A cysteine at the start of a helix marks this site on the target, a transcriptional antiterminator. Acidic and hydrophobic side chains follow it along the helix, and a loop near the end of the chain lies alongside.

Target sequence: MISCQEYDYIEIACLYQLPVRLTLKNGQLVEGHAKDTVRNSDRQECLSLQTSLGLQIVVLDELASMEATQPNAYFDVVEF

Starting antibody Fv: VH: QITLKESGPTLVKPTQTLTLTCSFSGFSLATDPVSVGWIRQPPGKALEWLALISRSDKKFHTTSLKTRLTISKDTSKNQVVLTMTNMDPVDTATYYCARRPYPRKDSEGPFDIWGQGTTVTVSS VL: ELVLTQPPSVSAAPGQKVTISCSGSSSNIGKYSVSWYQQLPGTAPKLLIYDNNKRPSGIPDRFSGSKSGTSATLGITGLQTGDEADYYCGTSDSITKGGVFGGGTELTVL

The predicted pose of the binder on its target:
Amino acid sequence: MISCQEYDYIEIACLYQLPVRLTLKNGQLVEGHAKDTVRNSDRQECLSLQTSLGLQIVVLDELASMEATQPNAYFDVVEF
Amino acid sequence: QITLKESGPTLVKPTQTLTLTCSFSGFSLATDPVSVGWIRQPPGKALEWLALISRSDKKFHTTSLKTRLTISKDTSKNQVVLTMTNMDPVDTATYYCARRPYPRKDSEGPFDIWGQGTTVTVSS
Amino acid sequence: ELVLTQPPSVSAAPGQKVTISCSGSSSNIGKYSVSWYQQLPGTAPKLLIYDNNKRPSGIPDRFSGSKSGTSATLGITGLQTGDEADYYCGTSDSITKGGVFGGGTELTVL
């Protein structure tokens, strides 16, 4: 579960719709613009991303890292 | 100028529910990259972190009080509300609300602005 | 149970120097930056140091902070009687998922 400190960066990414590359704990990569936090059908907390293939939903507890793909004032890489 | 002010009852009886309101000005949970938290301090004792609510309505609570605490916000009124159930004399404390800005690349967010506090006594 | 440990009290004479320690673990100080708060008698806490060693506007440079490993230190030089206060360290904790404060240190200037 993500702590309040790391959750701030999820908030920032969504607030400014930042372009990011997510690395999941299983090694999978998802790249796109952060949009919002949502819940899936299992009531798990997720991050929605606008990707080149459409909107994708990633379970927050499965995130290993979030990397900015363009420079910003808030982070380069966040480890979860 | 950024200010926060706590309000609510100063005396509650054991088992009652406490509701405290943090009214703030000079920033907005609708538009600003900040969160608001609650901290308490029993007389002569240490600060205790209680809860935090983010701009997006994400909530965090201290684990020892998680089942007794509810935190909510009314963004249009610039208010954050803390509710604590089943009050006990050990919950007698001064309750503070405080602002916590979101971090930047070279800066993590402290509680940078605090309210003056409101003292709540729990007694029969 | 305190997650962050501070000495209960410290004292020194006016003009002297004092340090206040804050001991934590890899889940808090070892992972996140440390802030320090000053609480003058009868008042709300005030931010004194953030990001381990930075001062907000209006805080004189005789207040300093540092962090090493899982410990942080607040330094105060040129002690004045107006520095008599309680001092708290604070940070986040990855196990509890929220914030934590130290137990506080009472500074007496004698």

Residues are numbered sequentially along each chain. Antibody residues are marked heavy or light, and all others belong to the target. Every structure and binding outcome here is a computational estimate, and none has been measured. Each round edits the parent sequence, meaning the best design so far.

## Round 1

Does affinity rise or fall with heavy Phe60 to Tyr, light Tyr32 to Phe and light Ser92 to Arg?

Prediction: It falls. Without its hydroxyl, light Phe32 cannot hydrogen bond to Ser3 and Glu6. Light Arg92 trades a hydrogen bond to Gln5 for contact with Cys4, and heavy Tyr60 keeps Cys4 but leaves Ser3 and Tyr7. The lost hydrogen bonds may explain the decline, though no edit is isolated. The parent sequence stays.

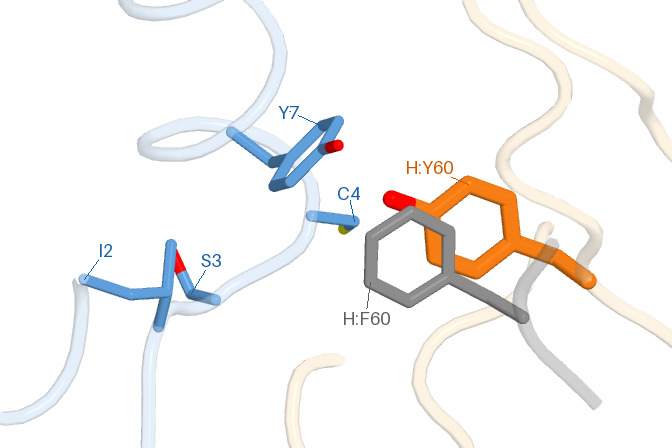
Heavy Phe60 to Tyr near Ser3, Cys4 and Tyr7, with the old side chain gray, the new one orange and target residues blue. Only one of the repeated predictions is pictured each time, with dashes for its possible hydrogen bonds; the text follows the consensus of the predictions, so the two can differ.

## Round 2

Compared with the parent sequence, does heavy Gly109 to Ser gain or lose affinity?

Prediction: It gains affinity. The glycine in CDR-H3 has no stable contact, whereas serine hydrogen bonds to Asp8. Giving this carboxylate another partner probably outweighs the loss of contact between heavy Glu108 and Gln5. The edit is carried forward.

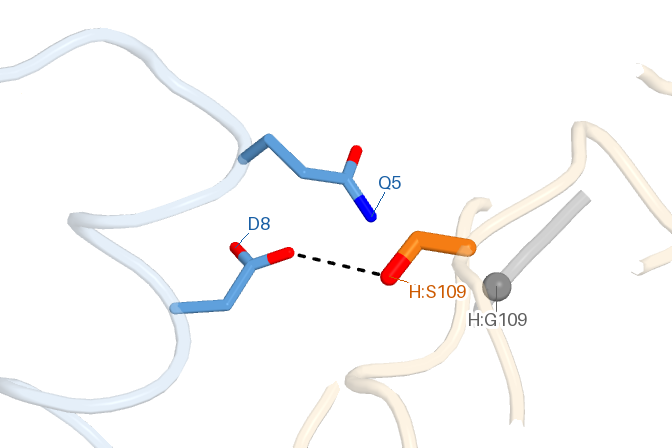
Heavy Gly109 to Ser beside Gln5 and Asp8.

## Round 3

Are heavy Leu52 to Met and light Gly98 to Trp expected to enhance or reduce affinity?

Prediction: They are expected to reduce it. Methionine rests against Cys4 as leucine does, and tryptophan turns a glancing contact with Cys4 into a full one. However, light Tyr32 loses its hydrogen bonds to Ser3 and Glu6, so added bulk may disturb the neighbouring fit. Neither edit is kept.

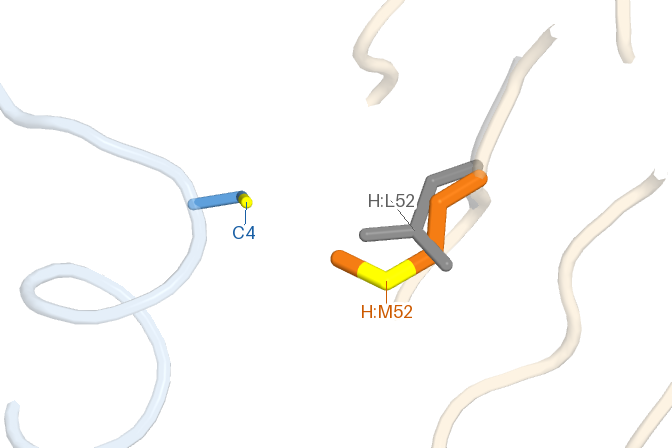
Heavy Leu52 to Met beside Cys4.

## Round 4

Is heavy Phe60 to Tyr, on its own, positive, negative or null for affinity?

Prediction: Null, most likely. The ring still covers Ser3 and Cys4. It gains contact with Met1 and a hydrogen bond to the Ile2 backbone but leaves Tyr7, while light Tyr32 loses its bond to Ser3. These shifts appear to cancel, and phenylalanine stays.

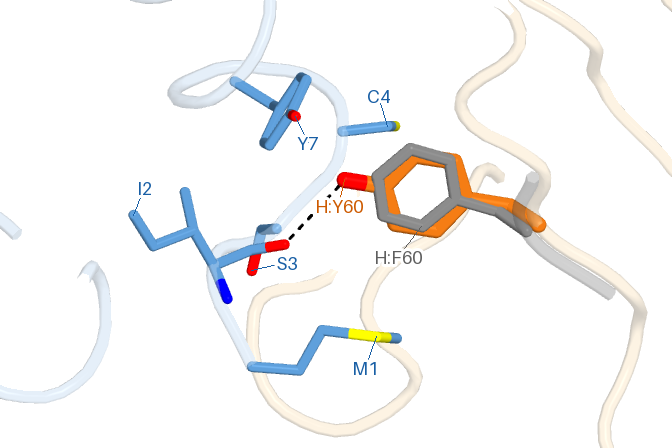
Heavy Phe60 to Tyr among Met1, Ile2, Ser3, Cys4 and Tyr7.

## Round 5

Does heavy Arg100 to Ser strengthen, weaken or preserve binding?

Prediction: It weakens binding greatly, by this estimate. Arginine forms a salt bridge with Asp8, while the short, neutral serine makes no lasting contact. This acidic stretch of helix seems to need a positive partner, and arginine stays.

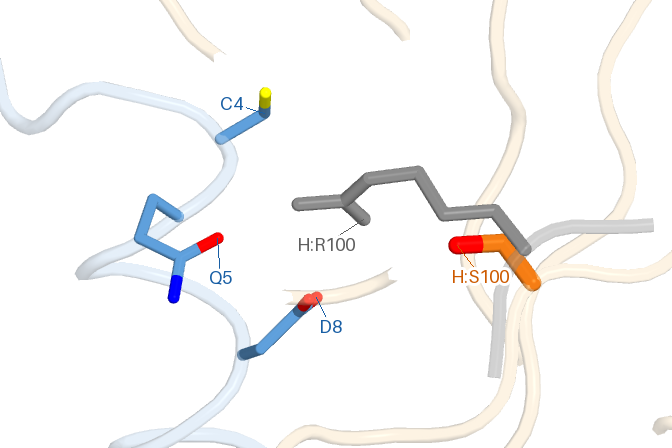
Heavy Arg100 to Ser near Cys4, Gln5 and Asp8.

## Round 6

Is light Lys97 to Gly good or bad news for binding?

Prediction: It is neutral news. The lysine's contacts with Met1 and Ser3 disappear, but the hydrogen bond between its backbone and that of Cys4 survives. That bond needs no side chain and may be what matters here. The edit is not kept.

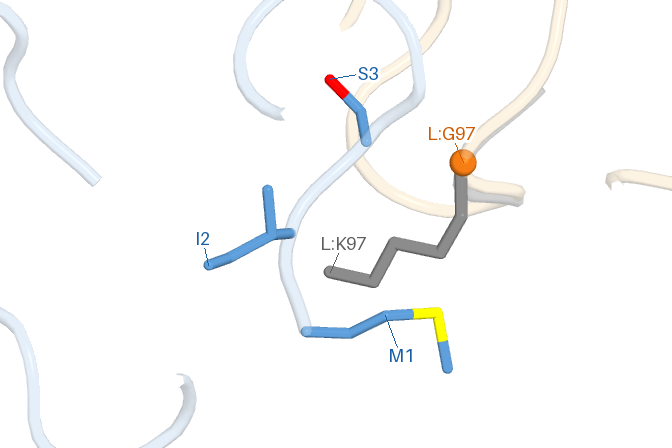
Light Lys97 to Gly beside Met1, Ile2 and Ser3.

## Round 7

Does the heavy Phe60 to Gln variant gain or lose affinity?

Prediction: It loses a great deal. Glutamine touches Cys4 and hydrogen bonds to its backbone, but gives up Ser3 and Tyr7. Light Lys97 also loses its backbone bond to Cys4. Since tyrosine is tolerated, a broad aromatic face seems to be what this surface needs. Phenylalanine stays.

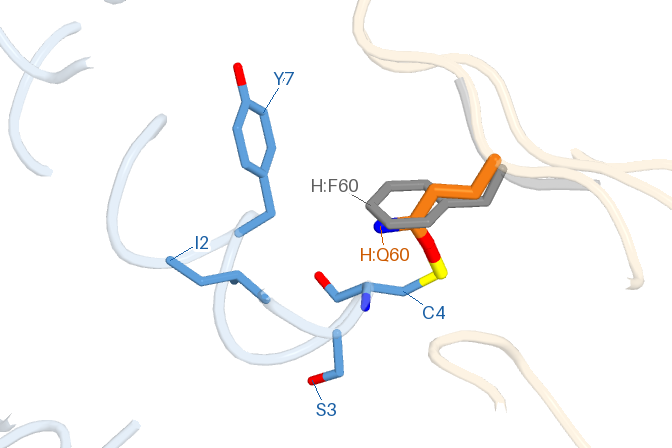
Heavy Phe60 to Gln near Ile2, Ser3, Cys4 and Tyr7.

## Round 8

How does affinity compare with the parent sequence after heavy Lys105 to Val and light Gly98 to Ser?

Prediction: It is much lower. Valine keeps the backbone hydrogen bonds to Ala73 and Tyr74, but loses the Asp76 salt bridge, the bond to the Asn72 backbone and contact with Phe75. Light Ser98 only grazes Cys4, as glycine does. The missing lysine is the likelier cause, though it is not tested alone. Both edits are dropped.

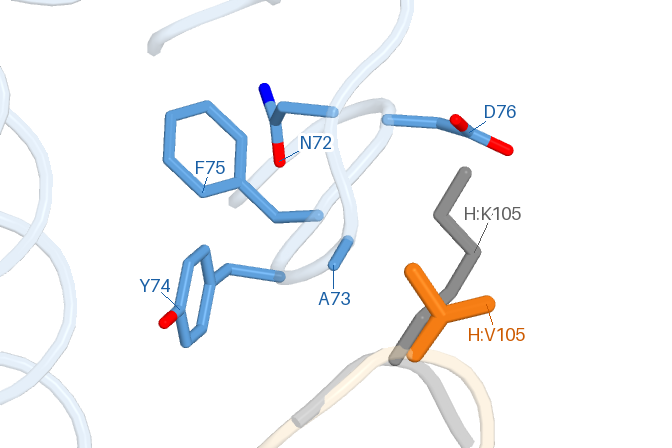
Heavy Lys105 to Val along the target loop from Asn72 to Asp76.

## Round 9

Should heavy Tyr102 to Leu enhance or reduce affinity?

Prediction: It is expected to do neither. Leucine lies against Asp8, Glu11 and Ile12 as tyrosine does, without the hydrogen bond to Glu11. That bond may be dispensable, or offset by a new one between heavy Ser56 and Tyr7. Tyrosine stays.

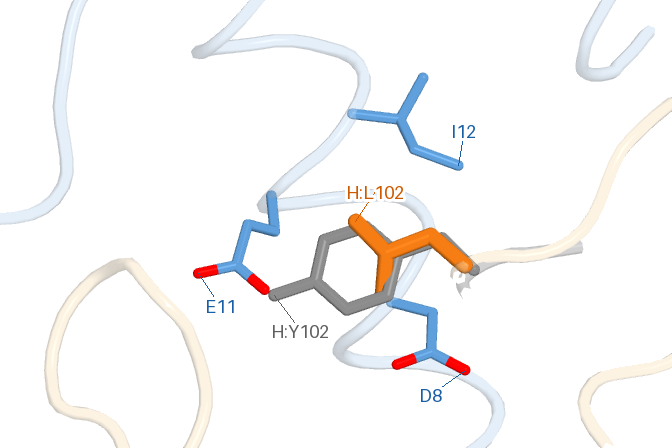
Heavy Tyr102 to Leu beside Asp8, Glu11 and Ile12.

## Round 10

Would you rate heavy Ser56 to Gly as positive, negative or null for affinity?

Prediction: Most likely null. Serine hydrogen bonds to Glu11 through its hydroxyl, and glycine does so through its backbone. The carboxylate keeps a partner either way, which may be enough. Serine stays.

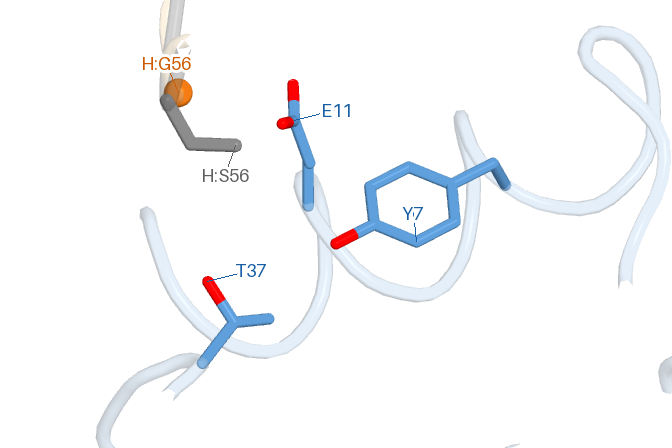
Heavy Ser56 to Gly near Tyr7, Glu11 and Thr37.

## Round 11

Is binding strengthened, weakened or preserved by heavy Phe60 to Trp, heavy Tyr102 to Glu and light Ser92 to Tyr?

Prediction: Strengthened, by this estimate. Heavy Trp60 retains Ser3, Cys4 and Tyr7, reaches Met1 and hydrogen bonds to the Ile2 backbone. Light Tyr92 rests on Cys4 and Gln5, which serine only brushes. Heavy Glu102 leaves Asp8, Glu11 and Ile12 to hydrogen bond with Tyr74.

The larger rings plausibly cover the start of the helix more fully, while glutamate turns away from like charges. No edit can take sole credit, and all three are carried forward.

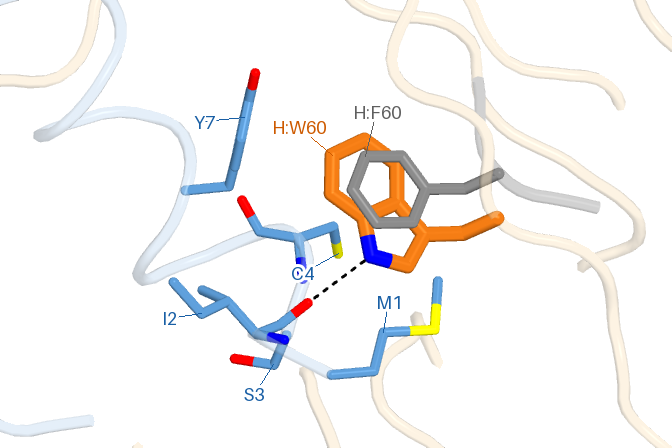
Heavy Phe60 to Trp among Met1, Ile2, Ser3, Cys4 and Tyr7.

## Round 12

Are heavy Trp60 to Phe, heavy Ser109 to Gly and light Thr96 to Asn good or bad news for binding?

Prediction: Bad news, as binding suffers badly. The variant cannot be placed reliably on the target, so its contacts offer no explanation. In the parent sequence, heavy Trp60 covers the target's first residues, heavy Ser109 bonds to Gln5 through its backbone, and light Thr96 has no stable contact. Undoing two accepted edits may be responsible. Nothing is kept.

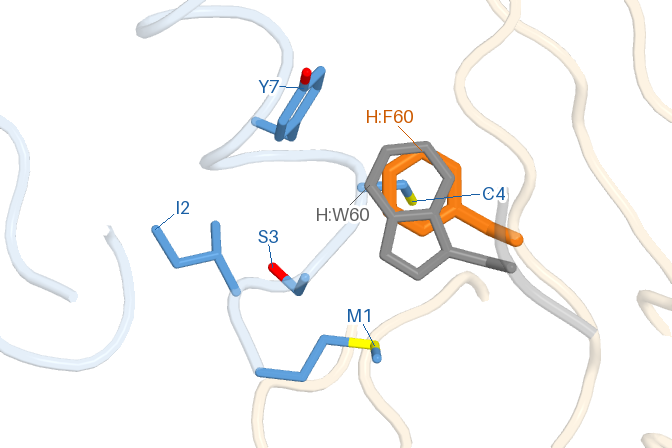
Heavy Trp60 to Phe, shown with Met1, Ile2, Ser3, Cys4 and Tyr7.

## Round 13

Is affinity gained or lost with heavy Asp32 to Glu?

Prediction: Neither, as affinity is about unchanged. This CDR-H1 position makes no lasting contact with either acid, so the extra length seems to matter little. Aspartate stays.

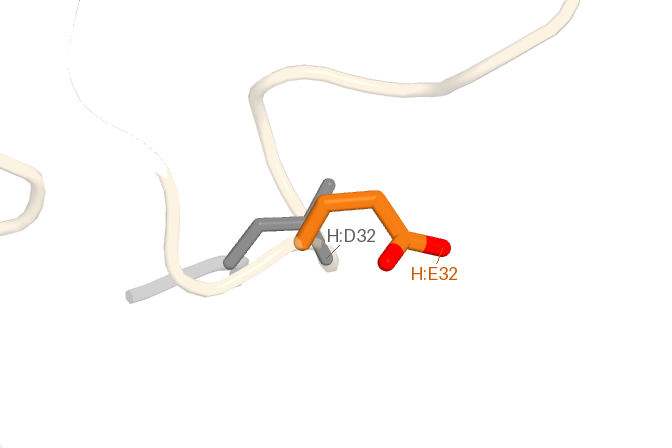
Heavy Asp32 to Glu, with no target residue close enough to draw.

## Round 14

Relative to the parent sequence, do heavy Asp32 to Glu and heavy Pro110 to Arg together gain or lose affinity?

Prediction: They gain affinity. Heavy Glu32 just grazes Leu15, and heavy Arg110, like proline, has no stable target contact, so direct contacts do not explain the gain. Elsewhere, heavy Glu102 gains a hydrogen bond to Tyr16 and heavy Arg104 one to Tyr74, while two backbone bonds to Tyr9 disappear.

Because heavy Glu32 alone is neutral, the arginine is implicated, by itself or in combination. Replacing proline may let CDR-H3 settle differently. Both edits are carried forward.

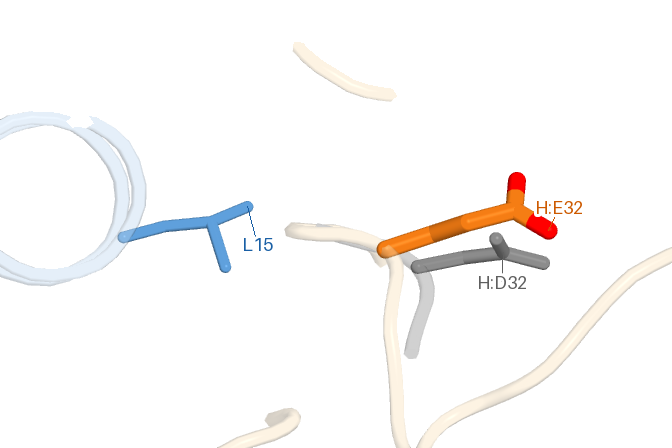
Heavy Asp32 to Glu near Leu15.

## Round 15

Are heavy Ser56 to Arg and heavy Glu108 to Pro likely to enhance or reduce affinity?

Prediction: A reduction is expected. Arginine gains a salt bridge with Asp36 and a hydrogen bond to Thr37, but gives up serine's side-chain bonds to Tyr7 and Glu11. Proline loosens the contact with Gln5, and heavy Arg100 loses its bond to that residue. The new contacts apparently fail to repay the losses on the helix, though either edit could be responsible. Both are dropped.

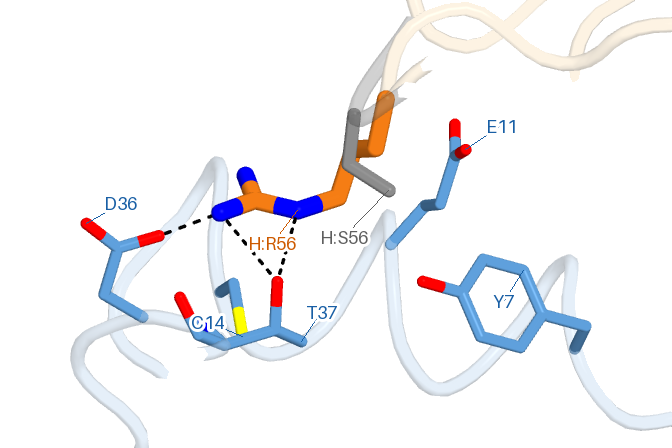
Heavy Ser56 to Arg among Tyr7, Glu11, Asp36 and Thr37.

## Round 16

Taken together, are heavy Pro103 to Asn, heavy Arg104 to Leu and light Tyr32 to Lys positive, negative or null for affinity?

Prediction: Strongly negative, most likely. Proline sits against Asp8, Tyr9 and Ile12, whereas asparagine meets only Tyr74. Leucine loses arginine's hydrogen bond to Tyr74. Light Lys32 bonds to Gln5 and pairs with Glu6 but leaves Ser3. Heavy Glu102 also ends up near Asp8 and Glu11, suggesting that a reshaped loop pushes like charges together. None of the edits is kept.

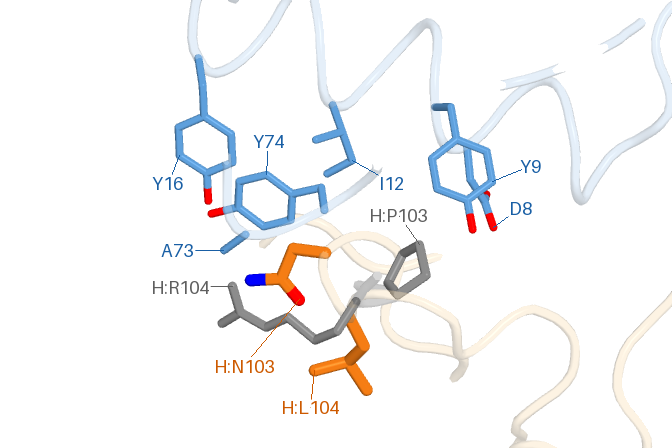
Heavy Pro103 to Asn and heavy Arg104 to Leu near Asp8, Tyr9, Ile12 and Tyr74.

## Round 17

Do heavy Ala30 to Ser and heavy Glu102 to Leu strengthen, weaken or preserve binding?

Prediction: By this estimate, they weaken it. Heavy position 30 has no stable contact in either form. Leucine returns to Asp8, Glu11 and Ile12, giving up glutamate's hydrogen bonds to Tyr16 and Tyr74, and heavy Arg104 loses its bond to Tyr74 too. That polar network may be worth more than the packing, although the edits are not separated. The parent sequence stays.

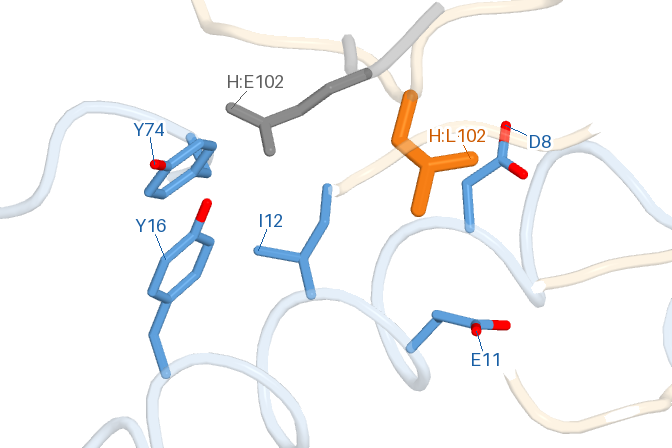
Heavy Glu102 to Leu among Asp8, Glu11, Ile12, Tyr16 and Tyr74.

## Round 18

Is it good or bad news for binding to combine heavy Arg100 to Met with heavy Ser109 to Lys?

Prediction: Bad news, as binding drops sharply. Methionine loses the salt bridge with Asp8 and the hydrogen bond to Gln5. Lysine, where serine only grazes those residues, lies against both, pairs with Asp8 and bonds to the Cys4 backbone. A charge supplied from this other position apparently cannot replace the arginine. Both edits are dropped.

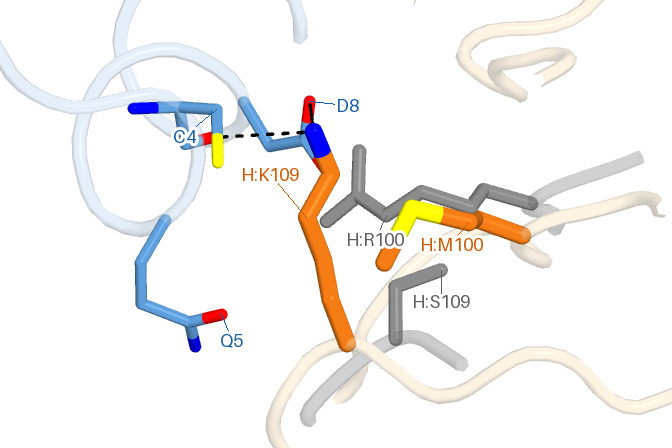
Heavy Ser109 to Lys and heavy Arg100 to Met near Cys4, Gln5 and Asp8.

## What the target wants

The best design comes from round 14 and is predicted to bind far better than the start, with a confidently modelled interface. It carries heavy Glu32, heavy Trp60, heavy Glu102, heavy Ser109, heavy Arg110 and light Tyr92.

Final sequence: VH: QITLKESGPTLVKPTQTLTLTCSFSGFSLATEPVSVGWIRQPPGKALEWLALISRSDKKWHTTSLKTRLTISKDTSKNQVVLTMTNMDPVDTATYYCARRPEPRKDSESRFDIWGQGTTVTVSS VL: ELVLTQPPSVSAAPGQKVTISCSGSSSNIGKYSVSWYQQLPGTAPKLLIYDNNKRPSGIPDRFSGSKSGTSATLGITGLQTGDEADYYCGTYDSITKGGVFGGGTELTVL

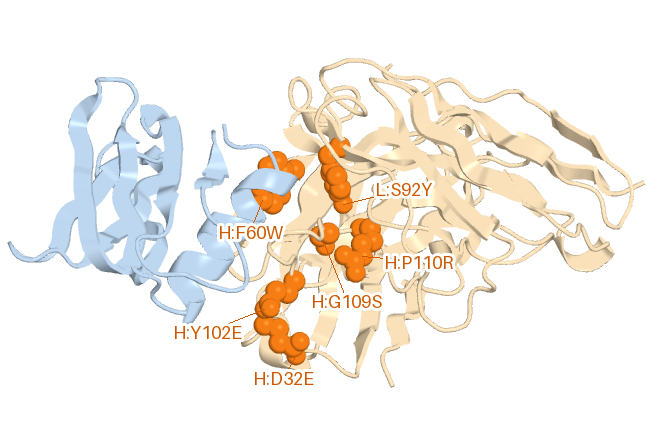
The final complex, with the target pale blue, the binder pale orange and side chains that differ from the start as orange spheres.

The predictions favor two precisely placed positive charges, heavy Arg100 at Asp8 and, less directly tested, heavy Lys105 at Asp76. Around Cys4 they favor an aromatic ring at heavy 60, with tryptophan there and tyrosine at light 92 in the best combination. Light Tyr32 supplies hydrogen bonds nearby.

Along the helix, they favor serine over glycine at heavy 109 and a small residue at heavy 56 beside Glu11. Combined edits also support heavy Pro103 against Ile12, heavy Glu102 and heavy Arg104 around Tyr74, and arginine at heavy 110. The side chain at light 97 appears dispensable.

The predictions argue against removing either charged anchor or the ring at heavy 60. They also suggest avoiding added bulk at heavy 52 and light 98 together, and new salt bridges that cost existing hydrogen bonds to the helix.